Mutating an antibody Fv against a glutaredoxin domain-containing protein

The target is a glutaredoxin domain-containing protein, or one domain of it: MNFTVYSKDGCPYCDRIKQVLTLAKLQHVVYDLNTDFNRQEFYEEFGNGATFPQVTCNGKKLGGCTDTVHYLREHNFV

The starting Fv is: VH: EVQLQESGPSLVKPSQTLSLTCSVTGVSITNRFWNWIRKFPGNKFEYMGYIFVEGLTEYNPSLKSRISFTRDTSKNQFYLKLNSVTTEDTATYYCAIGIMNIWGAGTTVTVSS VL: DVVMTQSPVSLPVSLGDQASISCRSSQSLQKNNESTYLHWFLQKPGQSPKLLIYKVSERYSGVPDRFSGSGSGTDFTFKISRVEAEDLGVYFCFQYSLDTSTFGGGTKLEIK

The predicted pose of the binder on its target:
């Protein structure tokens, strides 16, 4: 299972989901706003009005921090 | 099939610490979310929080100063400790997996002098 | 703090009736583009609670289609299209968030 986190600085929920994935030892990569992508690329991918973070798992869009934690609560992960 | 069973004392004196065990069969407790919930007399439920792994616990803010969760993966058990109990902690205590899709049978704890 | 208020507290029915239970939150459960995590449980006498509906309207595995949920924002409804004897018990709504998670006060479905 491979998670991708689209993150920005000063985002408490971004920090929370990164911490969850790290402590759970779940494989993930973090893409940072203005380092790895810009806002236009973000909105093209996730829609206008999208907020941070955005998380994918094996290419599937999970949503934000709440959505991702609930997904982890719903599913068995390795 | 996944089964959960709560165990611990049925009677605890005020000011003591309540310690409960949830024993799990049919699945490993690693890599899953484990919840504690209690039901007061009068059919009122309170969500107490969860443990996922060490360092990833969430507690109900009203209990945060008195409660802790731990686990023992070698015994496939997870634990609730509630300090400084009062008669208001009298309840049936449940453990549950994940999104609370499977619950234990519950264990009733009375706090009384 | 999110307070969940259920109504009615007691719902007497005849078998075969439609039943409707309301759950209201003290603040909106709608959060940007995220799903709303409002769940419904049933506790039958002498049994552990069972999950029926999650994420407002999704039936949990094995739950009959006579059970349904709907709503948004602060107002949520649980319905049984035709009540059966096995449906009797106490129904609870539950909201999940990263900050707080709270149950409603319960609705007892009973034979009138």

Numbering is sequential along each chain. Antibody residues carry VH or VL, and unprefixed residues are the target's. All structures and binding effects here are computed, not measured.

The site is mostly helical. Val20, Leu23, Ala24, Val69, Phe77 and Val78 offer hydrophobic surface to VH, while VL covers Tyr13, Thr51 and the stretch from Gly64 to Asp67. Arg16, His70, Arg73 and Glu74 add polar and charged groups. Each trial mutates the parent sequence, the best design so far.

Trial 1 combines VH Phe33→Lys, VH Leu56→Phe and VL Tyr37→Phe. VH Phe33 lies against Val69, Leu72 and Arg73, VH Leu56 touches Val20 and Leu23, and VL Tyr37 hydrogen-bonds to Asp67. The set is predicted to be strongly unfavorable for binding. The variant cannot be placed reliably, so its contacts are unknown, but lysine plausibly suits neither hydrophobic neighbors nor Arg73.

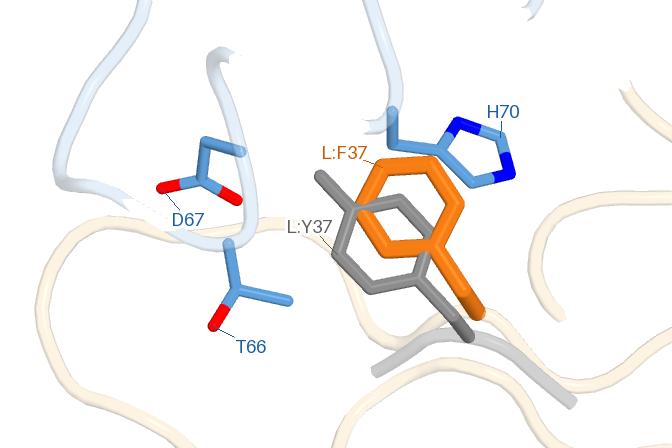
VL Tyr37→Phe, overlaid on the parent pose, with the old side chain gray, the new one orange, and target Thr66, Asp67 and His70 blue. Only one of the repeated predictions is pictured each time, with dashes for its possible hydrogen bonds; the text follows the consensus of the predictions, so the two can differ.

Trial 2 makes VH Leu56→Tyr, beside Val20 and Leu23, and VL Leu98→Asn, where leucine touches Tyr13, Arg16, Cys65, Thr66 and Val69. If both are introduced, the prediction is impaired binding. The tyrosine hydrogen-bonds to Arg16 and the asparagine to Thr66, but these bonds may not repay the packing lost at Cys65 and Val69.

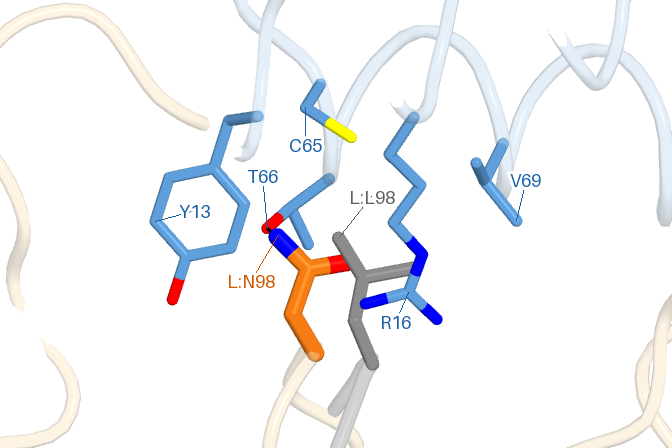
VL Leu98→Asn with Tyr13, Arg16, Cys65, Thr66 and Val69.

Trial 3 pairs VH Phe52→Leu with VL Tyr96→Leu. The first ring rests on Ala24, the second on Thr66, His70 and Arg73. The variant is modelled to bind about as strongly as the parent sequence, which stays. VH Leu52 grazes the hydrophobic patch and VL Leu96 retains Arg73, suggesting that neither ring is essential in this background.

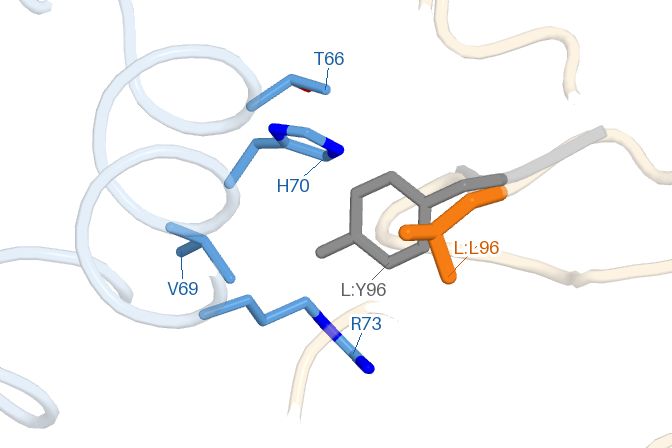
VL Tyr96→Leu with Thr66, His70 and Arg73.

Trial 4 brings VH Trp34→Leu, VL Lys31→His and VL Tyr96→Glu. The tryptophan has no lasting target contact, the lysine brushes Tyr13, and the tyrosine meets Thr66, His70 and Arg73. The variant shows improved predicted binding and becomes the parent sequence. VL Glu96 forms a salt bridge with Arg73, VL His31 hydrogen-bonds to Tyr13, and VH Leu34 stays off the target. Charge pairing is a likely contributor, though no mutation is isolated.

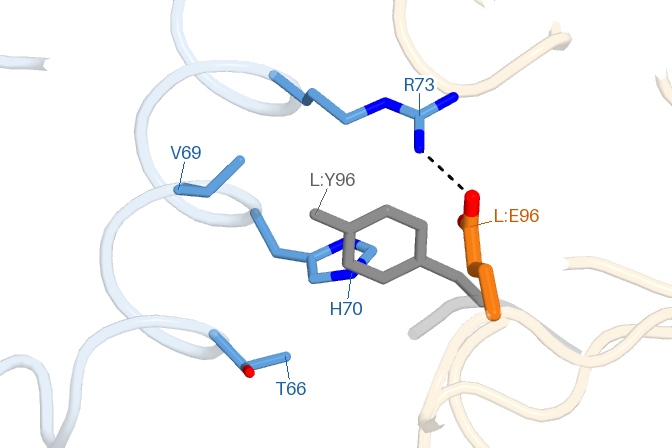
VL Tyr96→Glu with Thr66, His70 and Arg73.

Trial 5 tests VH Val53→Leu, VH Glu58→Asp and VL Tyr37→Ala. The valine skims Leu23 and Ala24, the glutamate pairs with Arg16, and the tyrosine covers Thr66 and His70 while bonding to Asp67. The computed interface is much worse than that of the parent sequence. The leucine packs and the aspartate keeps the salt bridge, so suspicion falls on the alanine, which reaches only His70.

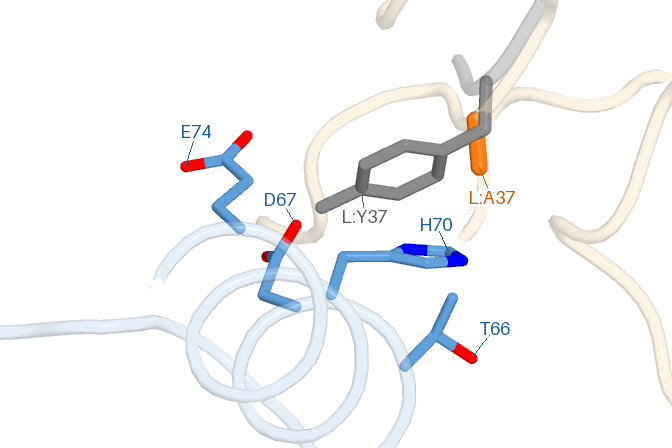
VL Tyr37→Ala with Thr66, Asp67 and His70.

Trial 6 makes VH Tyr50→Asp and VL Glu96→Gly. The tyrosine lightly touches Arg16 and Val69, and the glutamate pairs with Arg73. Together they are predicted to be roughly neutral for binding, and neither is kept. VH Asp50 takes over the salt bridge, which suggests that Arg73 can take its countercharge from either chain.

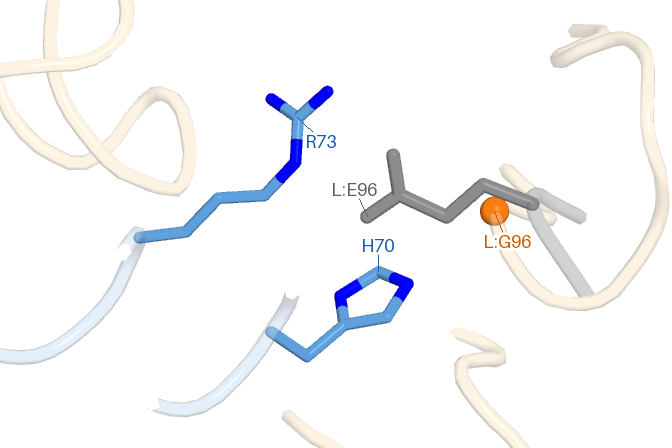
VL Glu96→Gly with His70 and Arg73.

Trial 7 introduces VH Leu56→Met, at the contact with Val20 and Leu23, and VH Glu58→Trp, at the Arg16 salt bridge. With both in place, binding is expected to weaken. Methionine holds only Val20, tryptophan finds no stable partner, and VL His31 leaves Tyr13. The cost probably reflects losing these contacts without replacement.

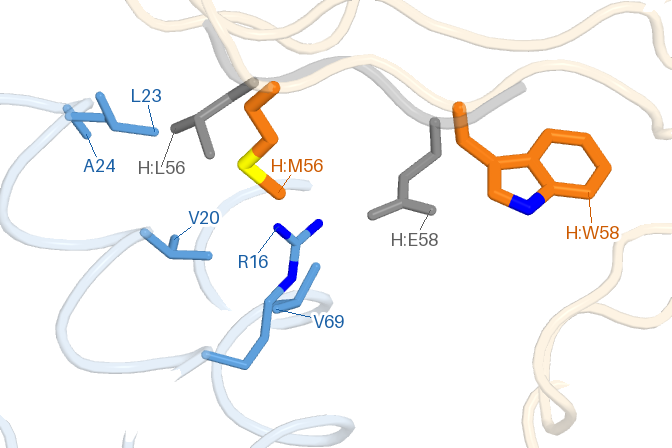
VH Leu56→Met and VH Glu58→Trp with Arg16, Val20 and Leu23.

Trial 8 combines VH Arg32→Thr, VH Gly98→Tyr and VL Glu34→Phe. The arginine touches Asn76, the glycine backbone bonds to Arg73, and the glutamate bonds to the backbone from Gly64 to Asp67. The variant is computed to bind about as well as the parent sequence and is set aside. The pose shifts, with both new VH residues on Val78 and VL Phe34 on Lys61, Leu62, Gly63 and Asp67. New packing and relief of repulsion from Asp67 may offset the lost hydrogen bonds.

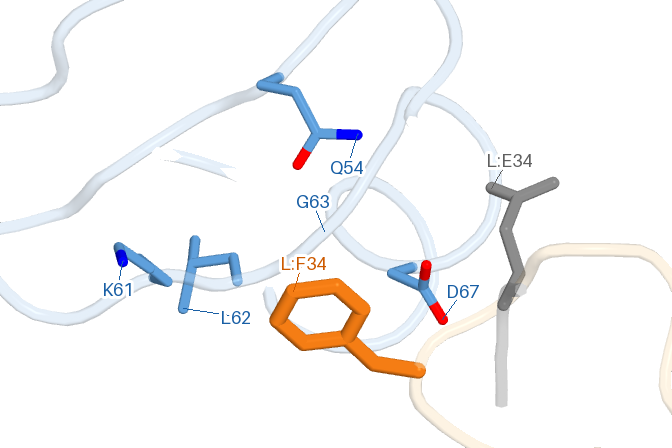
VL Glu34→Phe with Lys61, Leu62, Gly63 and Asp67, the parent overlaid on the new pose.

Trial 9 makes VH Phe52→Ile, VL Asn32→Asp and VL Asn33→Leu. The ring touches Ala24, and the asparagines bond to Thr51 and the Gly49 backbone, respectively. The variant shows reduced predicted binding. The aspartate still holds Thr51, but the isoleucine disengages and the leucine loses the Gly49 bond; either loss could be responsible.

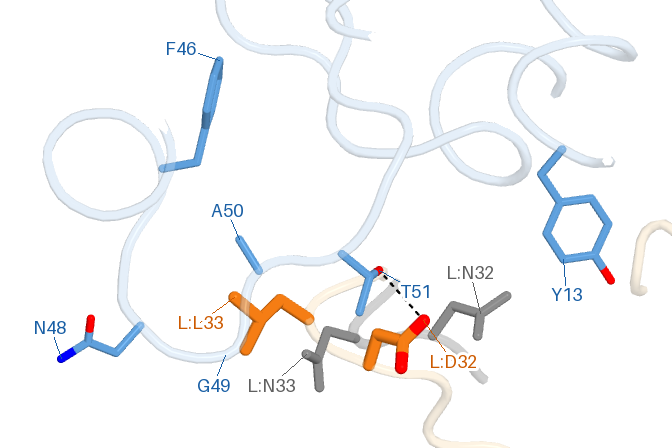
VL Asn32→Asp and VL Asn33→Leu with Phe46, Gly49 and Thr51.

Trial 10 pairs VH Glu58→Ile with VL Ser35→Gly. The glutamate bridges to Arg16, and the serine backbone bonds to Asp67. The modelled interface is better than that of the parent sequence, and both mutations carry forward. Glycine keeps the backbone bond, while isoleucine only brushes Arg16. VL Asp99 now pairs with that arginine and VL Leu98 settles against Cys65 and Val69, so the benefit may be indirect.

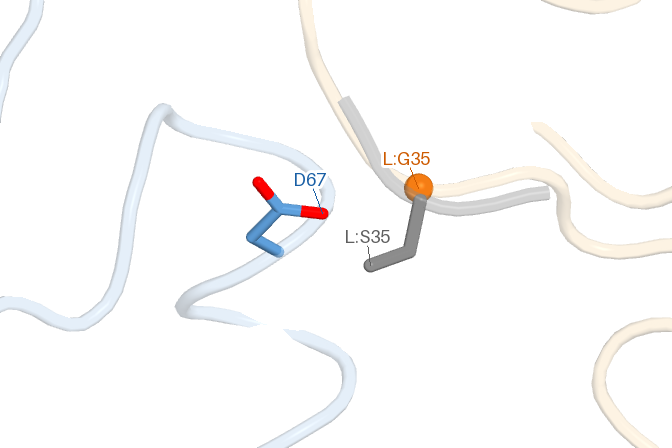
VL Ser35→Gly with Asp67.

Trial 11 tests VH Val53→Tyr, VL Asn32→His and VL Leu98→Met. The valine touches Leu23, the asparagine Thr51, and the leucine Cys65, Thr66 and Val69. The set is about neutral for predicted binding and is not retained. Tyrosine and histidine bond to the backbones of Leu23 and Gly49, and methionine adds Arg16. VL Glu34 loses Thr66, however, perhaps cancelling those gains.

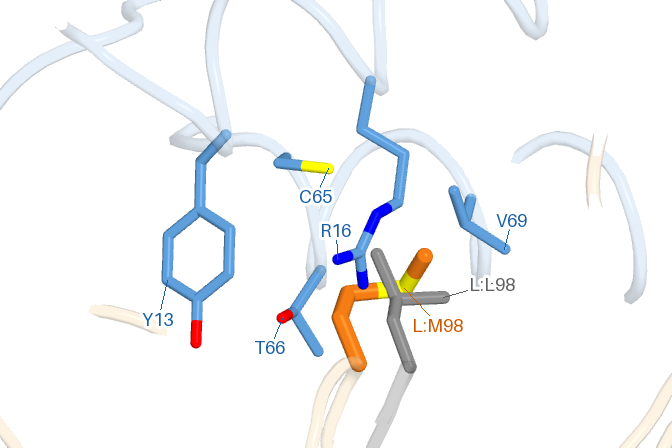
VL Leu98→Met with Arg16, Cys65, Thr66 and Val69.

Trial 12 brings VH Phe33→Leu, VH Gly98→Asn and VL Leu98→Val. The ring spans Val69, Arg73 and Val78, the glycine bonds to Arg73, and VL Leu98 covers Cys65, Thr66 and Val69. If all three are introduced, the prediction is severe impairment. VH Leu33 keeps only Arg73, the asparagine bonds to Asn76 instead, and the valine falls out of contact. VL Asp99 also releases Arg16. Smaller side chains probably leave the surface around Val69 poorly covered.

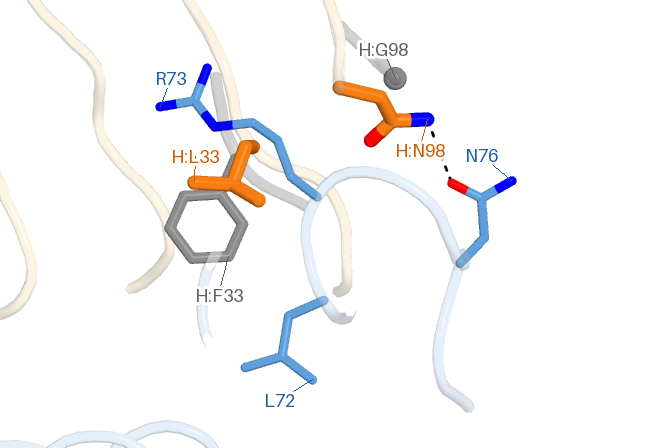
VH Phe33→Leu and VH Gly98→Asn with Leu72, Arg73 and Asn76, the parent overlaid on the new pose.

Trial 13 makes VH Gly55→Pro and the reversion VH Ile58→Glu. The glycine backbone bonds to Gln19, and the isoleucine grazes Arg16. The variant is predicted to bind more strongly than the parent sequence and replaces it. Arg16 trades VL Asp99 for VH Glu58 and gains a hydrogen bond from VH Tyr50. Proline only skims Gln19 and Leu23 but may stiffen CDR-H2. Since removing the glutamate also accompanied a gain, its salt bridge alone is an uncertain explanation.

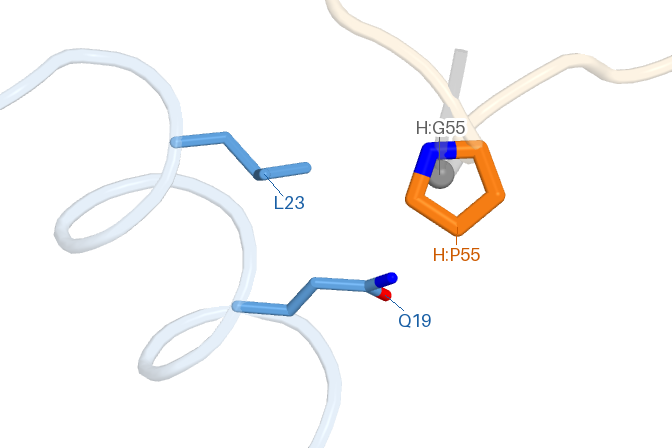
VH Gly55→Pro with Gln19 and Leu23.

Trial 14 pairs VL Tyr37→Phe with VL Tyr54→Gly. The first tyrosine hydrogen-bonds to Asp67 and the second, in the framework, to Glu74. The variant shows essentially unchanged computed binding, and the parent sequence stands. Both bonds disappear, but phenylalanine still covers Thr66, Asp67 and His70. The ring seems to matter more than its hydroxyl, which points toward the VH mutations as the trouble in trial 1.

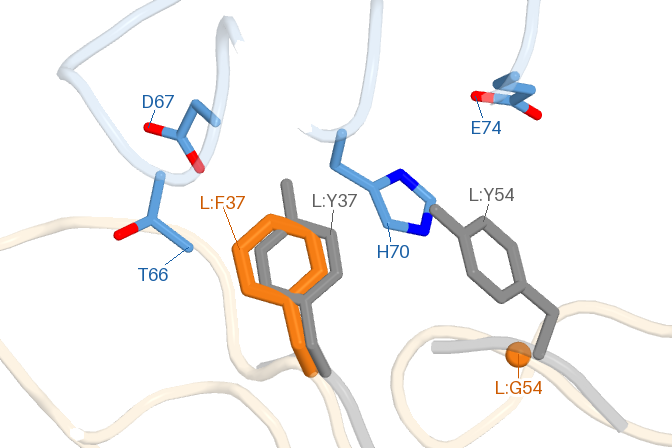
VL Tyr37→Phe and VL Tyr54→Gly with Thr66, Asp67, His70 and Glu74.

Trial 15 combines VH Phe52→Val and VL Tyr54→Ser. The phenylalanine by now lies across Val20, Leu23, Ala24 and Val78, and the tyrosine holds Glu74. The predicted interface is far poorer than that of the parent sequence. Valine reaches only Phe77, and serine has no lasting contact. Because glycine was tolerated at VL 54, the lost VH ring is the likelier cause.

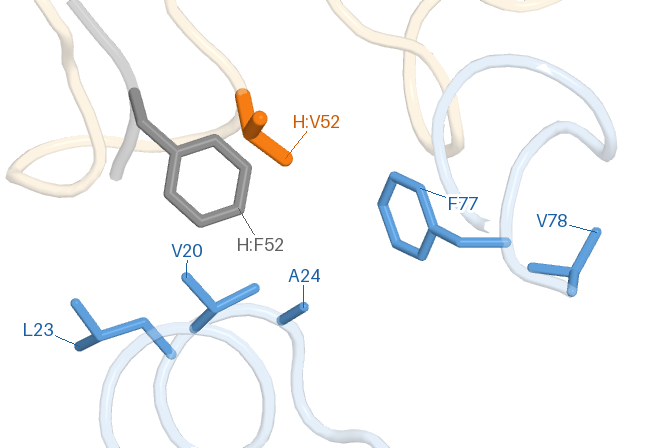
VH Phe52→Val with Val20, Leu23, Ala24, Phe77 and Val78.

Trial 16 makes VH Phe52→Ile on that same patch, with VL His31→Met and VL Asp99→Ser, where both old residues hydrogen-bond to Tyr13. The set is computed to be strongly unfavorable for binding. None of the replacements holds the target, and CDR-L1 loses its bonds to Gly49 and Thr51. Loosening both chains at once probably explains the size of the drop.

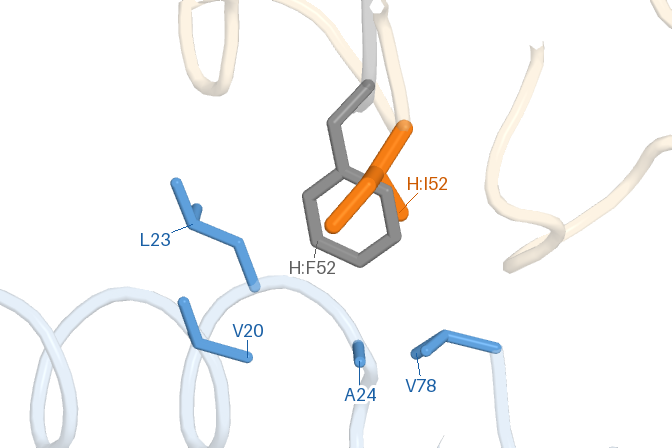
VH Phe52→Ile with Val20, Leu23, Ala24 and Val78.

Trial 17 tests VH Phe33→Trp and VL Gly35→Ile. The phenylalanine touches Val20, Val69, Arg73 and Val78, and the glycine backbone bonds to Asp67. If both are made, the expected result is weaker binding. Tryptophan keeps all but Val20. Isoleucine preserves the Asp67 bond, but its neighbors lose bonds to Gly49, Thr51 and Gly64, as though the branched side chain disturbs CDR-L1.

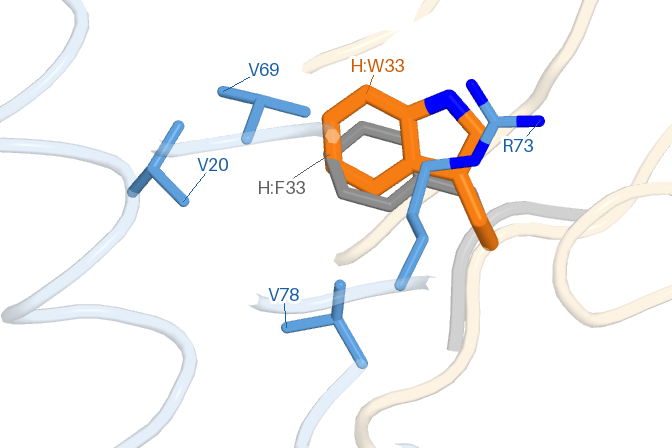
VH Phe33→Trp with Val20, Val69, Arg73 and Val78.

Trial 18 combines VH Tyr50→Leu, VH Phe52→Ala and VH Leu56→His. The tyrosine bonds to Arg16, VH Leu56 leans on the same arginine, and the phenylalanine covers the hydrophobic patch. The variant is modelled to bind far less strongly than the parent sequence. Of the new residues only histidine even brushes the target, at Arg16 and Gln19, so CDR-H2 appears to lose polar and hydrophobic anchors together.

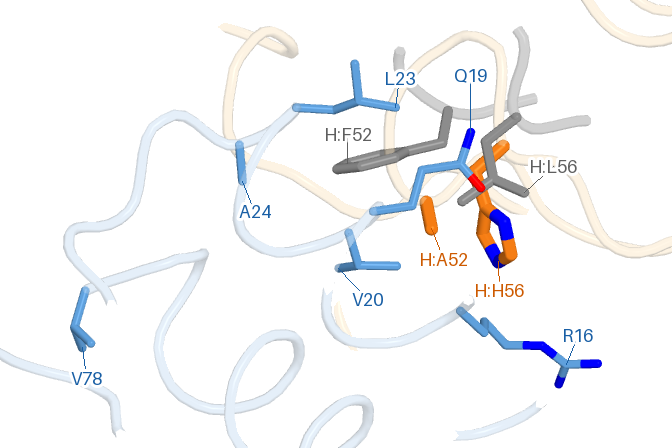
VH Leu56→His and VH Phe52→Ala with Arg16, Gln19, Val20, Leu23 and Ala24.

The best design comes from trial 13 and is predicted to bind far better than the start. It carries VH Trp34→Leu, VH Gly55→Pro, VL Lys31→His, VL Ser35→Gly and VL Tyr96→Glu.

Its sequence is: VH: EVQLQESGPSLVKPSQTLSLTCSVTGVSITNRFLNWIRKFPGNKFEYMGYIFVEPLTEYNPSLKSRISFTRDTSKNQFYLKLNSVTTEDTATYYCAIGIMNIWGAGTTVTVSS VL: DVVMTQSPVSLPVSLGDQASISCRSSQSLQHNNEGTYLHWFLQKPGQSPKLLIYKVSERYSGVPDRFSGSGSGTDFTFKISRVEAEDLGVYFCFQESLDTSTFGGGTKLEIK

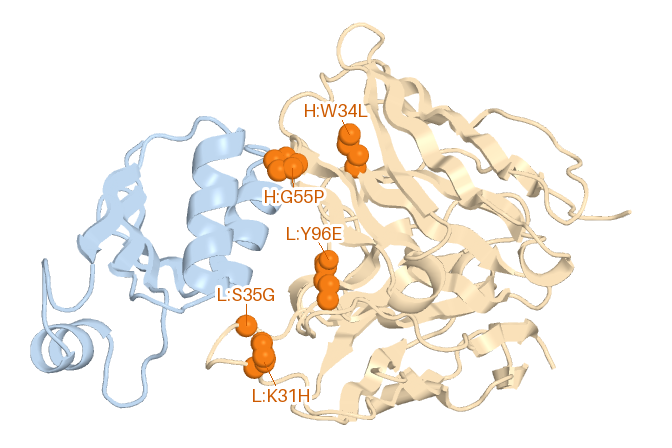
The final complex, with the target pale blue, the Fv pale orange and side chains that differ from the start as orange spheres.

For this target, the predictions favor phenylalanine at VH 33 and VH 52, covering Val20, Leu23, Ala24, Val69 and Val78, and an aromatic ring at VL 37 over Thr66 and His70. They favor an acidic partner for each arginine: VL Glu96 or VH Asp50 for Arg73, and VH Glu58 or VL Asp99 for Arg16. They also favor a polar CDR-L1 that bonds to Tyr13, Gly49, Thr51 and the backbone from Gly64 to Asp67. VL His31, VL Gly35 and VH Pro55 accompany gains, although mutations always came in groups and individual credit remains an inference. VL 54 appears more forgiving.

The predictions disfavor lysine, leucine or tryptophan at VH 33, alanine at VL 37, and small or beta-branched residues at VH 52, where only leucine was tolerated as a substitute. Every replacement of VH Leu56 accompanies a loss. At VL 98 they favor a hydrophobic side chain with reach, leucine or methionine, over valine or asparagine.